Target: the bacterial HicB-like antitoxin of toxin-antitoxin system domain-containing protein.

Target sequence: MLTIEDYEIVIVPSQEKVEHWLYVRFPDIPEILTGGSSIDEAIKNAKEAFDCHREALRKQGKELPEPKRTYALA

Starting nanobody, numbered sequentially: EVQLLESGGGEVQPGGSLRLSCAASGFTGRIASMSWYRQAPGKQREWVSTIFSAGSTNYAESVKGRFTISRDNAKNTLYLQMSSLRAEDTAVYYCAAYEFYPDPDDPYGDYFIEYWGQGTLVTVKP

Backbone model:
């Protein structure tokens, strides 16, 4: 079973805002967009959003997209 | 065409309650977050609360425990439930939304578009 640790996560600071926010997206799961006011909060919220999204797909009979990772071989 | 329409402002006695609404329409991208801000006369605009698309919420320290942000995704409407109101809460309250456009090939190509409503006045009598 795929877990959040199988996916790349990008944390993006907001620009030109009154408050400092960190937005979180999953390059391979564009449906998930969340955030927080600190790295710890952003990661916590990303875990919750991932779990909710996986459950929603399960109820629809759908699967998470396969992680797309690029590995450099020496 | 993006529109944010606030409503629910009015006059209230100290300790009273109000519920603000913000109806959102016309978005083509994904809404990353929606927020409430306020601006009291003679002061700079102040952040109040934010709800992210996944449902997590944050509050300014001055309103924690008294205000609750929520969103009805089916109606695309943002709410702010205000209770235990104080004179210091008197302000024009603004709804804001942040559309997020990720770049699938380059996270440095991500960008946001910020939208604002017209504001609704909340007056807490002295």
């Amino acid at each position: 079973m795929l877990t959040i640790e199988d996916y790349e996560i990008v944390i993006v600071p907001s620009q030109e805002k009154v408050e400092h926010w960190l937005y979180v997206r999953f390059p391979d799961i564009p449906e998930i967009l969340t955030g927080g006011s600190s790295i710890d909060e952003a990661i916590k919220n990303a875990k919750e959003a991932f779990d909710c999204h996986r459950e929603a797909l399960r109820k629809q009979g759908k699967e998470l997209p396969e992680p797309k990772r690029t590995y450099a071989l020496a | 065409e993006v529109q944010l329409l606030e409503s629910g402002g009015g006059e209230v006695q100290p300790g009273g309650s109000l519920r603000l609404s913000c109806a959102a329409s016309g978005f083509t991208g994904r809404i990353a977050s929606m927020s409430w801000y306020r601006q009291a006369p003679g002061k700079q605009r102040e952040w109040v609360s934010t709800i992210f698309s996944a449902g997590s919420t944050n509050y300014a320290e001055s309103v924690k425990g008294r205000f609750t942000i929520s969103r009805d995704n089916a109606k695309n409407t943002l709410y702010l439930q205000m209770s235990s109101l104080r004179a210091e809460d008197t302000a024009v309250y603004y709804c804001a939304a942040y559309e997020f456009y990720p770049d699938p090939d380059d996270p440095y190509g991500d960008y946001f578009i910020e939208y604002w409503g017209q504001g609704t006045l909340v007056t807490v009598k002295p």

All complexes here are computer models, and all binding outcomes are predictions rather than measurements.

## Variant 1: S56Q

Problem: Could S56Q give the binder a tighter hold on the target?

Solution: Yes, a tighter hold is predicted. The starting nanobody has no reliable placement, whereas this variant docks with Gln56, in CDR2, hydrogen-bonding to target Thr34 and resting against target Asn45. The amide plausibly suits these polar neighbours. This variant becomes the current lead.

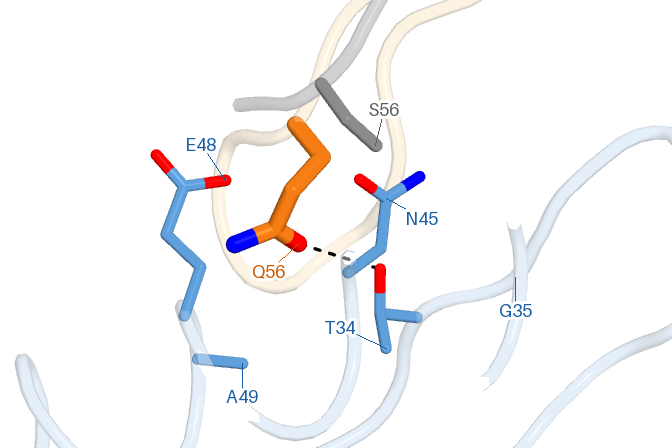
S56Q near target Thr34 and Asn45, with the old side chain gray, the new one orange and target residues blue. Dashes in these pictures mark polar contacts in a single prediction; some don't hold up in repeat predictions, and the text doesn't count them.

## Variant 2: F52E and S53N

Problem: Do F52E and S53N reduce binding to the target?

Solution: Yes, they sharply reduce predicted binding. In the current lead's CDR2, Phe52 lies against target Trp21, Tyr23 and Thr34 through Gly36, while Ser53 touches target Leu33. The variant cannot be placed reliably. Burying a charge among aromatic rings is probably costly, though S53N may contribute.

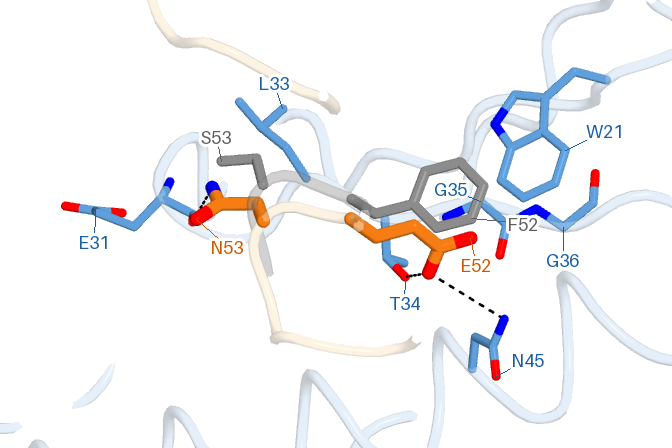
F52E and S53N near target Trp21, Leu33 and Thr34.

## Variant 3: F100L and D110Y

Problem: In terms of binding, is F100L with D110Y an improvement or a regression over the current lead?

Solution: A predicted regression. In CDR3, Phe100 contacts target Arg25 and Leu33, and binder Asp110 forms a salt bridge with that arginine. With both replaced, no convincing complex emerges. Losing the ring, the negative charge or both could be responsible.

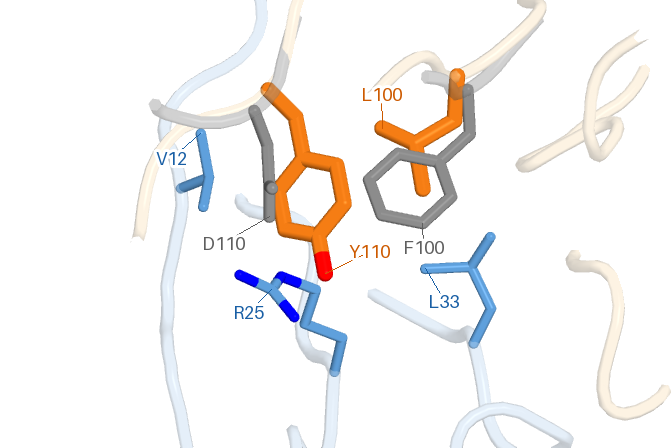
F100L and D110Y overlaid on the current lead's pose, near target Val12, Arg25 and Leu33.

## Variant 4: S53I

Problem: Give me a call on S53I: keep, cut, or indifferent?

Solution: Cut; computed binding worsens. Ile53 touches target Leu33 just as serine does, but its CDR2 neighbours suffer. Binder Ala54 loses its backbone hydrogen bond with target Leu33, Asn58 its bond to target Glu41, and Phe52 its contact with target Thr34. Branching close to the backbone may distort the loop.

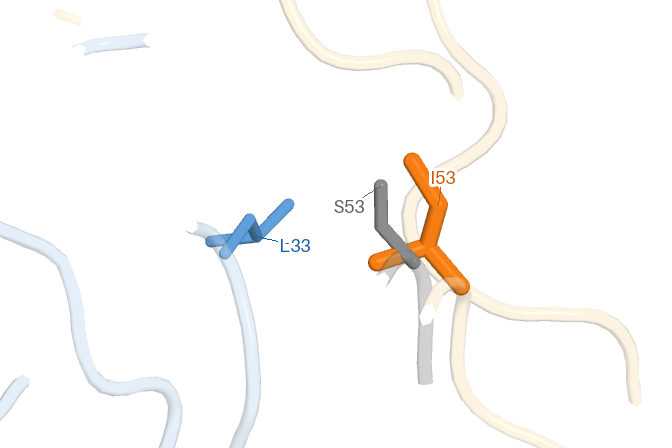
S53I beside target Leu33.

## Variant 5: A54G and Q56G

Problem: Suppose A54G and Q56G are introduced. What happens to binding?

Solution: It is expected to weaken. Binder Ala54 pairs backbone to backbone with target Leu33, and Gln56 bonds to target Thr34, but the variant's placement is uncertain. Two glycines remove side chains and may leave CDR2 too flexible.

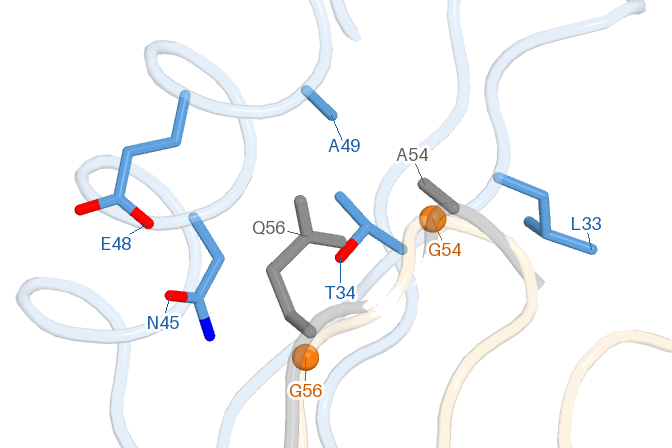
A54G and Q56G near target Leu33, Thr34 and Asn45.

## Variant 6: T50V and F100W

Problem: I need a binder at least as good as the current lead. Does T50V with F100W clear that bar?

Solution: Yes, and it is predicted to surpass it. Val50 keeps threonine's CDR2 contact with target Trp21, offering a methyl in place of a hydroxyl. Binder Trp100 retains target Arg25 and Leu33 and also reaches Tyr23, although binder Phe112 loses that tyrosine. Better hydrophobic packing at either position could explain the gain. Both mutations join the current lead.

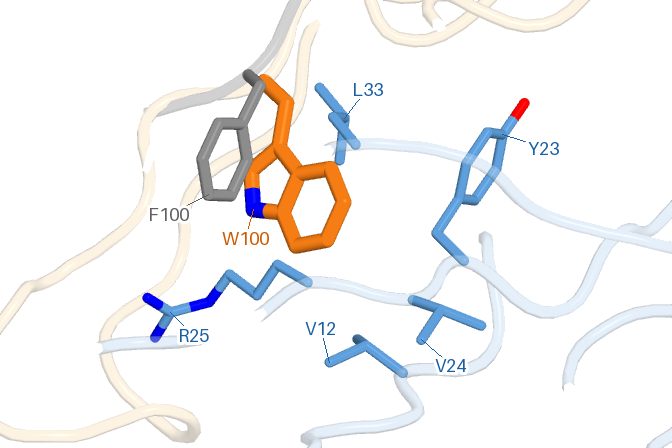
F100W near target Tyr23, Arg25 and Leu33.

## Variant 7: Q56P

Problem: Could Q56P give the binder a tighter hold?

Solution: No, the modelled hold is looser. Pro56 still meets target Asn45, but glutamine's hydrogen bonds to target Thr34 and the Asn45 backbone disappear. Binder Asn58 also loses its bond to target Glu41. Proline has no hydrogen-bond donor, and its rigid ring may shift the loop.

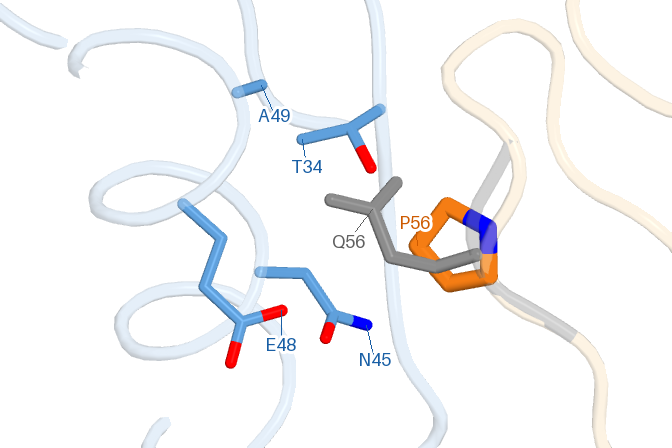
Q56P near target Thr34 and Asn45.

## Variant 8: R30H and W100F

Problem: Do R30H and W100F reduce binding?

Solution: Yes, predicted binding falls. In CDR1, His30 stays against target Leu33 but lacks the longer arginine's hydrogen bonds to the backbone of target Pro30 and Glu31. Binder Phe100 gives up target Tyr23, which binder Phe112 regains. Either mutation could account for the decline.

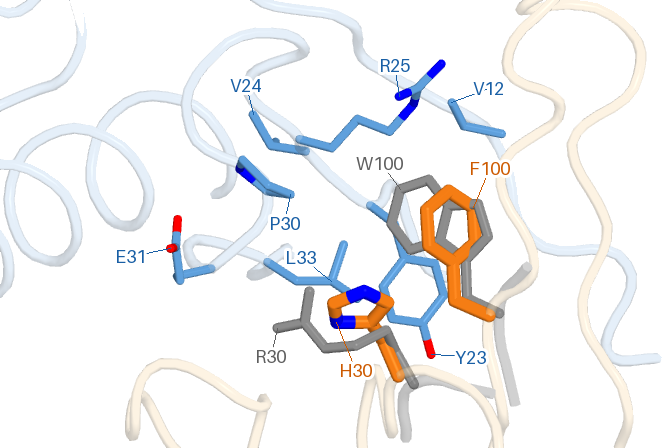
R30H and W100F near target Tyr23, Pro30, Glu31 and Leu33.

## Variant 9: A32R and D103Y

Problem: Is A32R with D103Y an improvement or a regression over the current lead?

Solution: A large regression in computed binding. Ala32, in CDR1, nestles against target Tyr23 and Leu33, while the backbone of Asp103, in CDR3, bonds to target Arg25. The variant finds no dependable docking position. A long, charged arginine probably fits alanine's niche poorly, but its effect is not isolated.

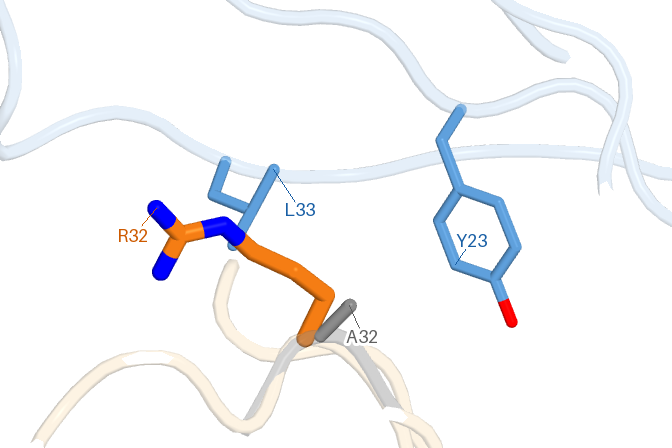
A32R overlaid on the current lead's pose, beside target Tyr23 and Leu33.

## Variant 10: S53Y and D110E

Problem: Give me a call on S53Y with D110E: keep, cut, or indifferent?

Solution: Keep; predicted binding improves. Binder Glu110, one carbon longer than aspartate, preserves the salt bridge to target Arg25 and adds packing against that residue and target Val12. Binder Tyr53 maintains the contact with target Leu33. In CDR3, Tyr108 gains hydrogen bonds to target Glu8 and Arg25 and touches target Val10, while binder Arg30 loses its bond to target Glu31. The gains cluster around CDR3, but neither mutation can take sole credit. Both enter the current lead.

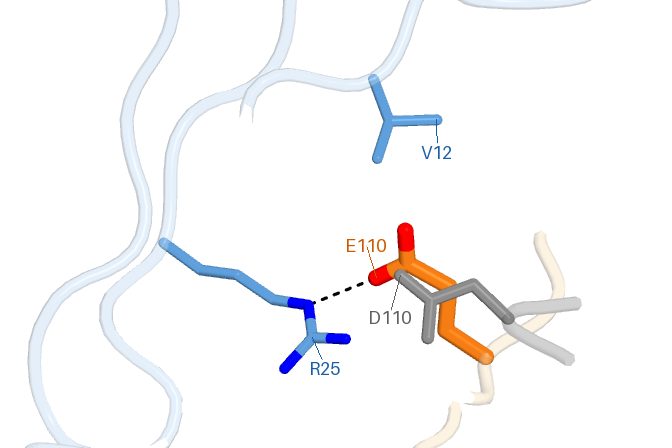
D110E near target Val12 and Arg25.

## Variant 11: S35Y

Problem: Suppose S35Y is introduced. What happens to binding?

Solution: It is expected to weaken greatly. Ser35, in CDR1, only grazes target Trp21. Tyrosine gains a hydrogen bond to target Glu16, but CDR3 loses bonds from Pro107 to target Arg25 and from Glu114 to target Lys17. The added bulk may displace that loop, costing more than the new bond supplies.

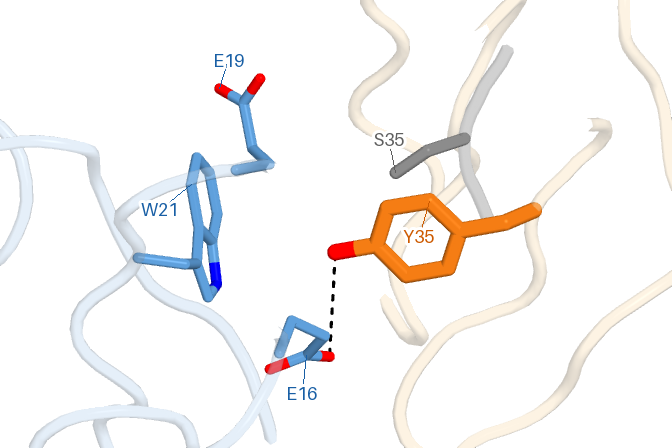
S35Y near target Glu16, Glu19 and Trp21.

## Variant 12: F52L

Problem: I need a binder that at least matches the current lead. Does F52L qualify?

Solution: No, it falls far short in the predictions. Without binder Phe52 spanning target Trp21, Tyr23 and Thr34 through Gly36, the complex cannot be modelled with confidence. Leucine is also hydrophobic, so this patch seems to need the broad, flat ring.

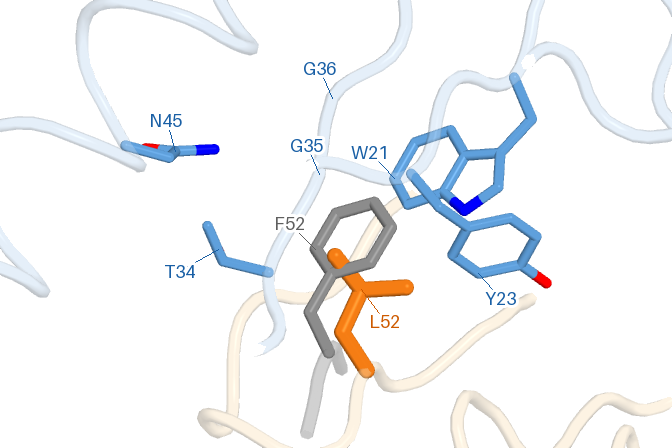
F52L near target Trp21, Tyr23 and Gly35.

## Variant 13: R30F and A32E

Problem: Could R30F with A32E tighten the binder's hold?

Solution: No, a much looser hold is predicted, with no trustworthy placement. Phenylalanine's side chain cannot reproduce binder Arg30's hydrogen bond to the target Pro30 backbone. Binder Glu32 brings bulk and charge where alanine meets target Tyr23 and Leu33. Both changes may hurt.

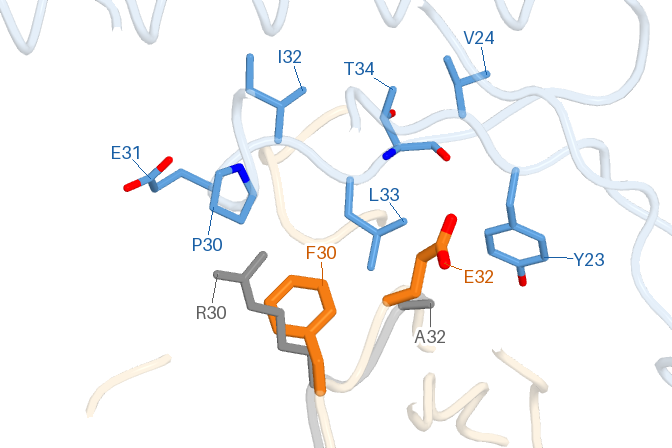
R30F and A32E overlaid on the current lead's pose, near target Tyr23, Pro30 and Leu33.

## Variant 14: A54V

Problem: Does A54V reduce binding?

Solution: Yes, computed binding drops steeply, and the docking becomes uncertain. Binder Ala54's hydrogen bond with target Leu33 requires the two backbones to approach closely. Valine's extra methyl groups may prevent this.

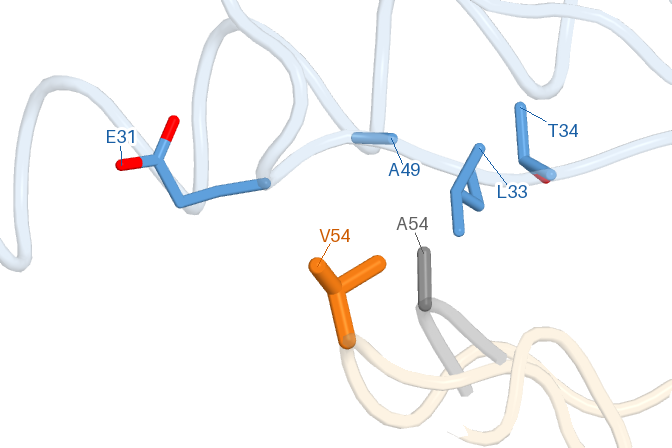
A54V near target Leu33, Thr34 and Ala49.

## Variant 15: A32I

Problem: In terms of binding, is A32I an improvement or a regression?

Solution: A large predicted regression. Like alanine, Ile32 contacts target Tyr23 and Leu33. However, binder Tyr108 loses its bond to target Arg25 and its contact with target Pro27, and binder Glu114 no longer rests against target Lys17. Even uncharged bulk here appears to unseat CDR3.

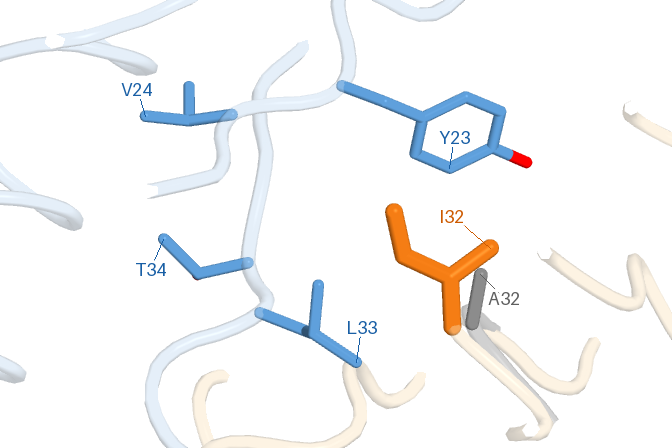
A32I beside target Tyr23 and Leu33.

## Variant 16: Q56S and Y98H

Problem: What is the call on Q56S with Y98H: keep, cut, or indifferent?

Solution: Cut; modelled binding worsens greatly. Binder Ser56 keeps glutamine's contacts. In CDR3, His98 gains hydrogen bonds to target Glu19 and Tyr23 but loses tyrosine's contacts with target Ser14 and the Gln15 backbone. Binder Glu114 also releases target Lys17. This suggests a poorer fit along that target loop, yet Q56S reverses an earlier gain and may matter in ways the contacts do not show.

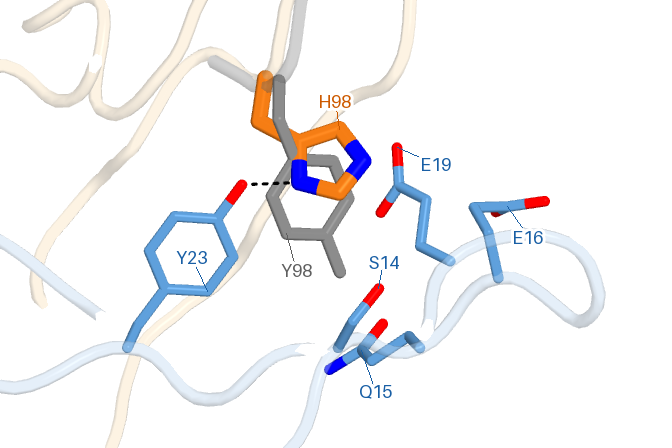
Y98H near target Ser14, Gln15, Glu19 and Tyr23.

## Variant 17: W100P

Problem: Suppose W100P is introduced. What happens to binding?

Solution: It is predicted to weaken severely. Binder Trp100 leans on target Arg25 and Leu33, whereas proline merely brushes the leucine. Binder Tyr98 also loses target Ser14 and Gln15, and framework Tyr37 loses target Glu19. Proline probably both leaves a gap and reshapes CDR3.

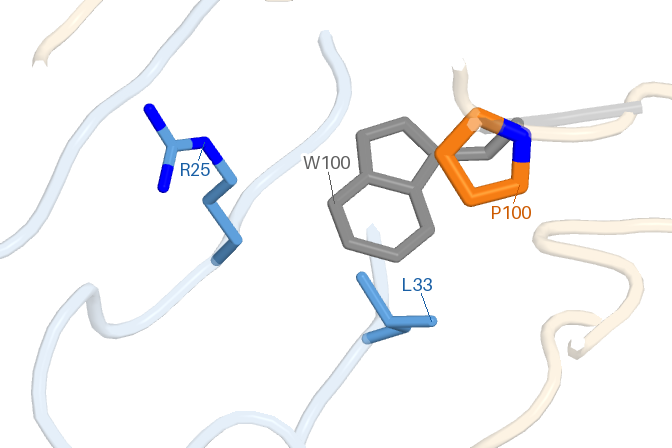
W100P near target Arg25 and Leu33.

## What this target wants

The best design is variant 10, carrying T50V, S53Y, S56Q, F100W and D110E. Its predicted binding is far better than the starting nanobody's, and its interface is modelled with moderate confidence.

Final sequence: EVQLLESGGGEVQPGGSLRLSCAASGFTGRIASMSWYRQAPGKQREWVSVIFYAGQTNYAESVKGRFTISRDNAKNTLYLQMSSLRAEDTAVYYCAAYEWYPDPDDPYGEYFIEYWGQGTLVTVKP

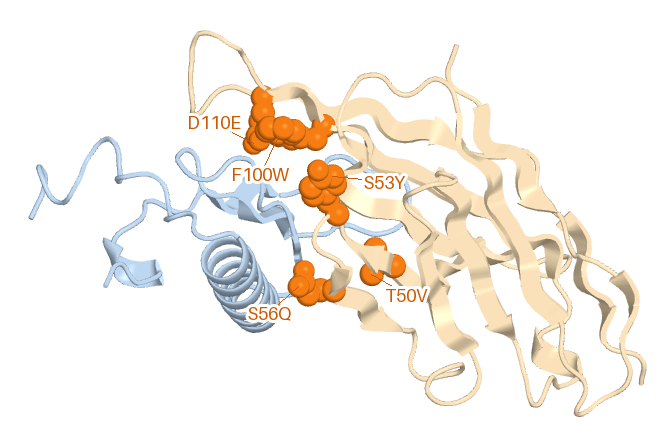
The final complex, with the target pale blue, the binder pale orange and side chains changed from the start as orange spheres.

The predictions favor aromatic binder residues at the heart of the interface: Phe52 against target Trp21 and Tyr23, Trp100 against target Arg25 and Leu33, and probably Tyr98 along target Ser14 to Glu16. Beside target Leu33, they favor small alanines at binder positions 32 and 54.

Around this core, they favor polar partners: Gln56 for target Thr34 and, on evidence from paired mutations only, Arg30 for the target Pro30 backbone and Glu110 for target Arg25. Binder Val50 and Tyr53 are compatible, though their separate contributions are unknown.

They disfavor bulk at binder positions 32, 35 and 54, isoleucine at 53, proline at 56 or 100, and loss of the ring at 52. A mutation that keeps or adds a local contact can still lower predicted binding, so check what happens to the rest of CDR2 and CDR3.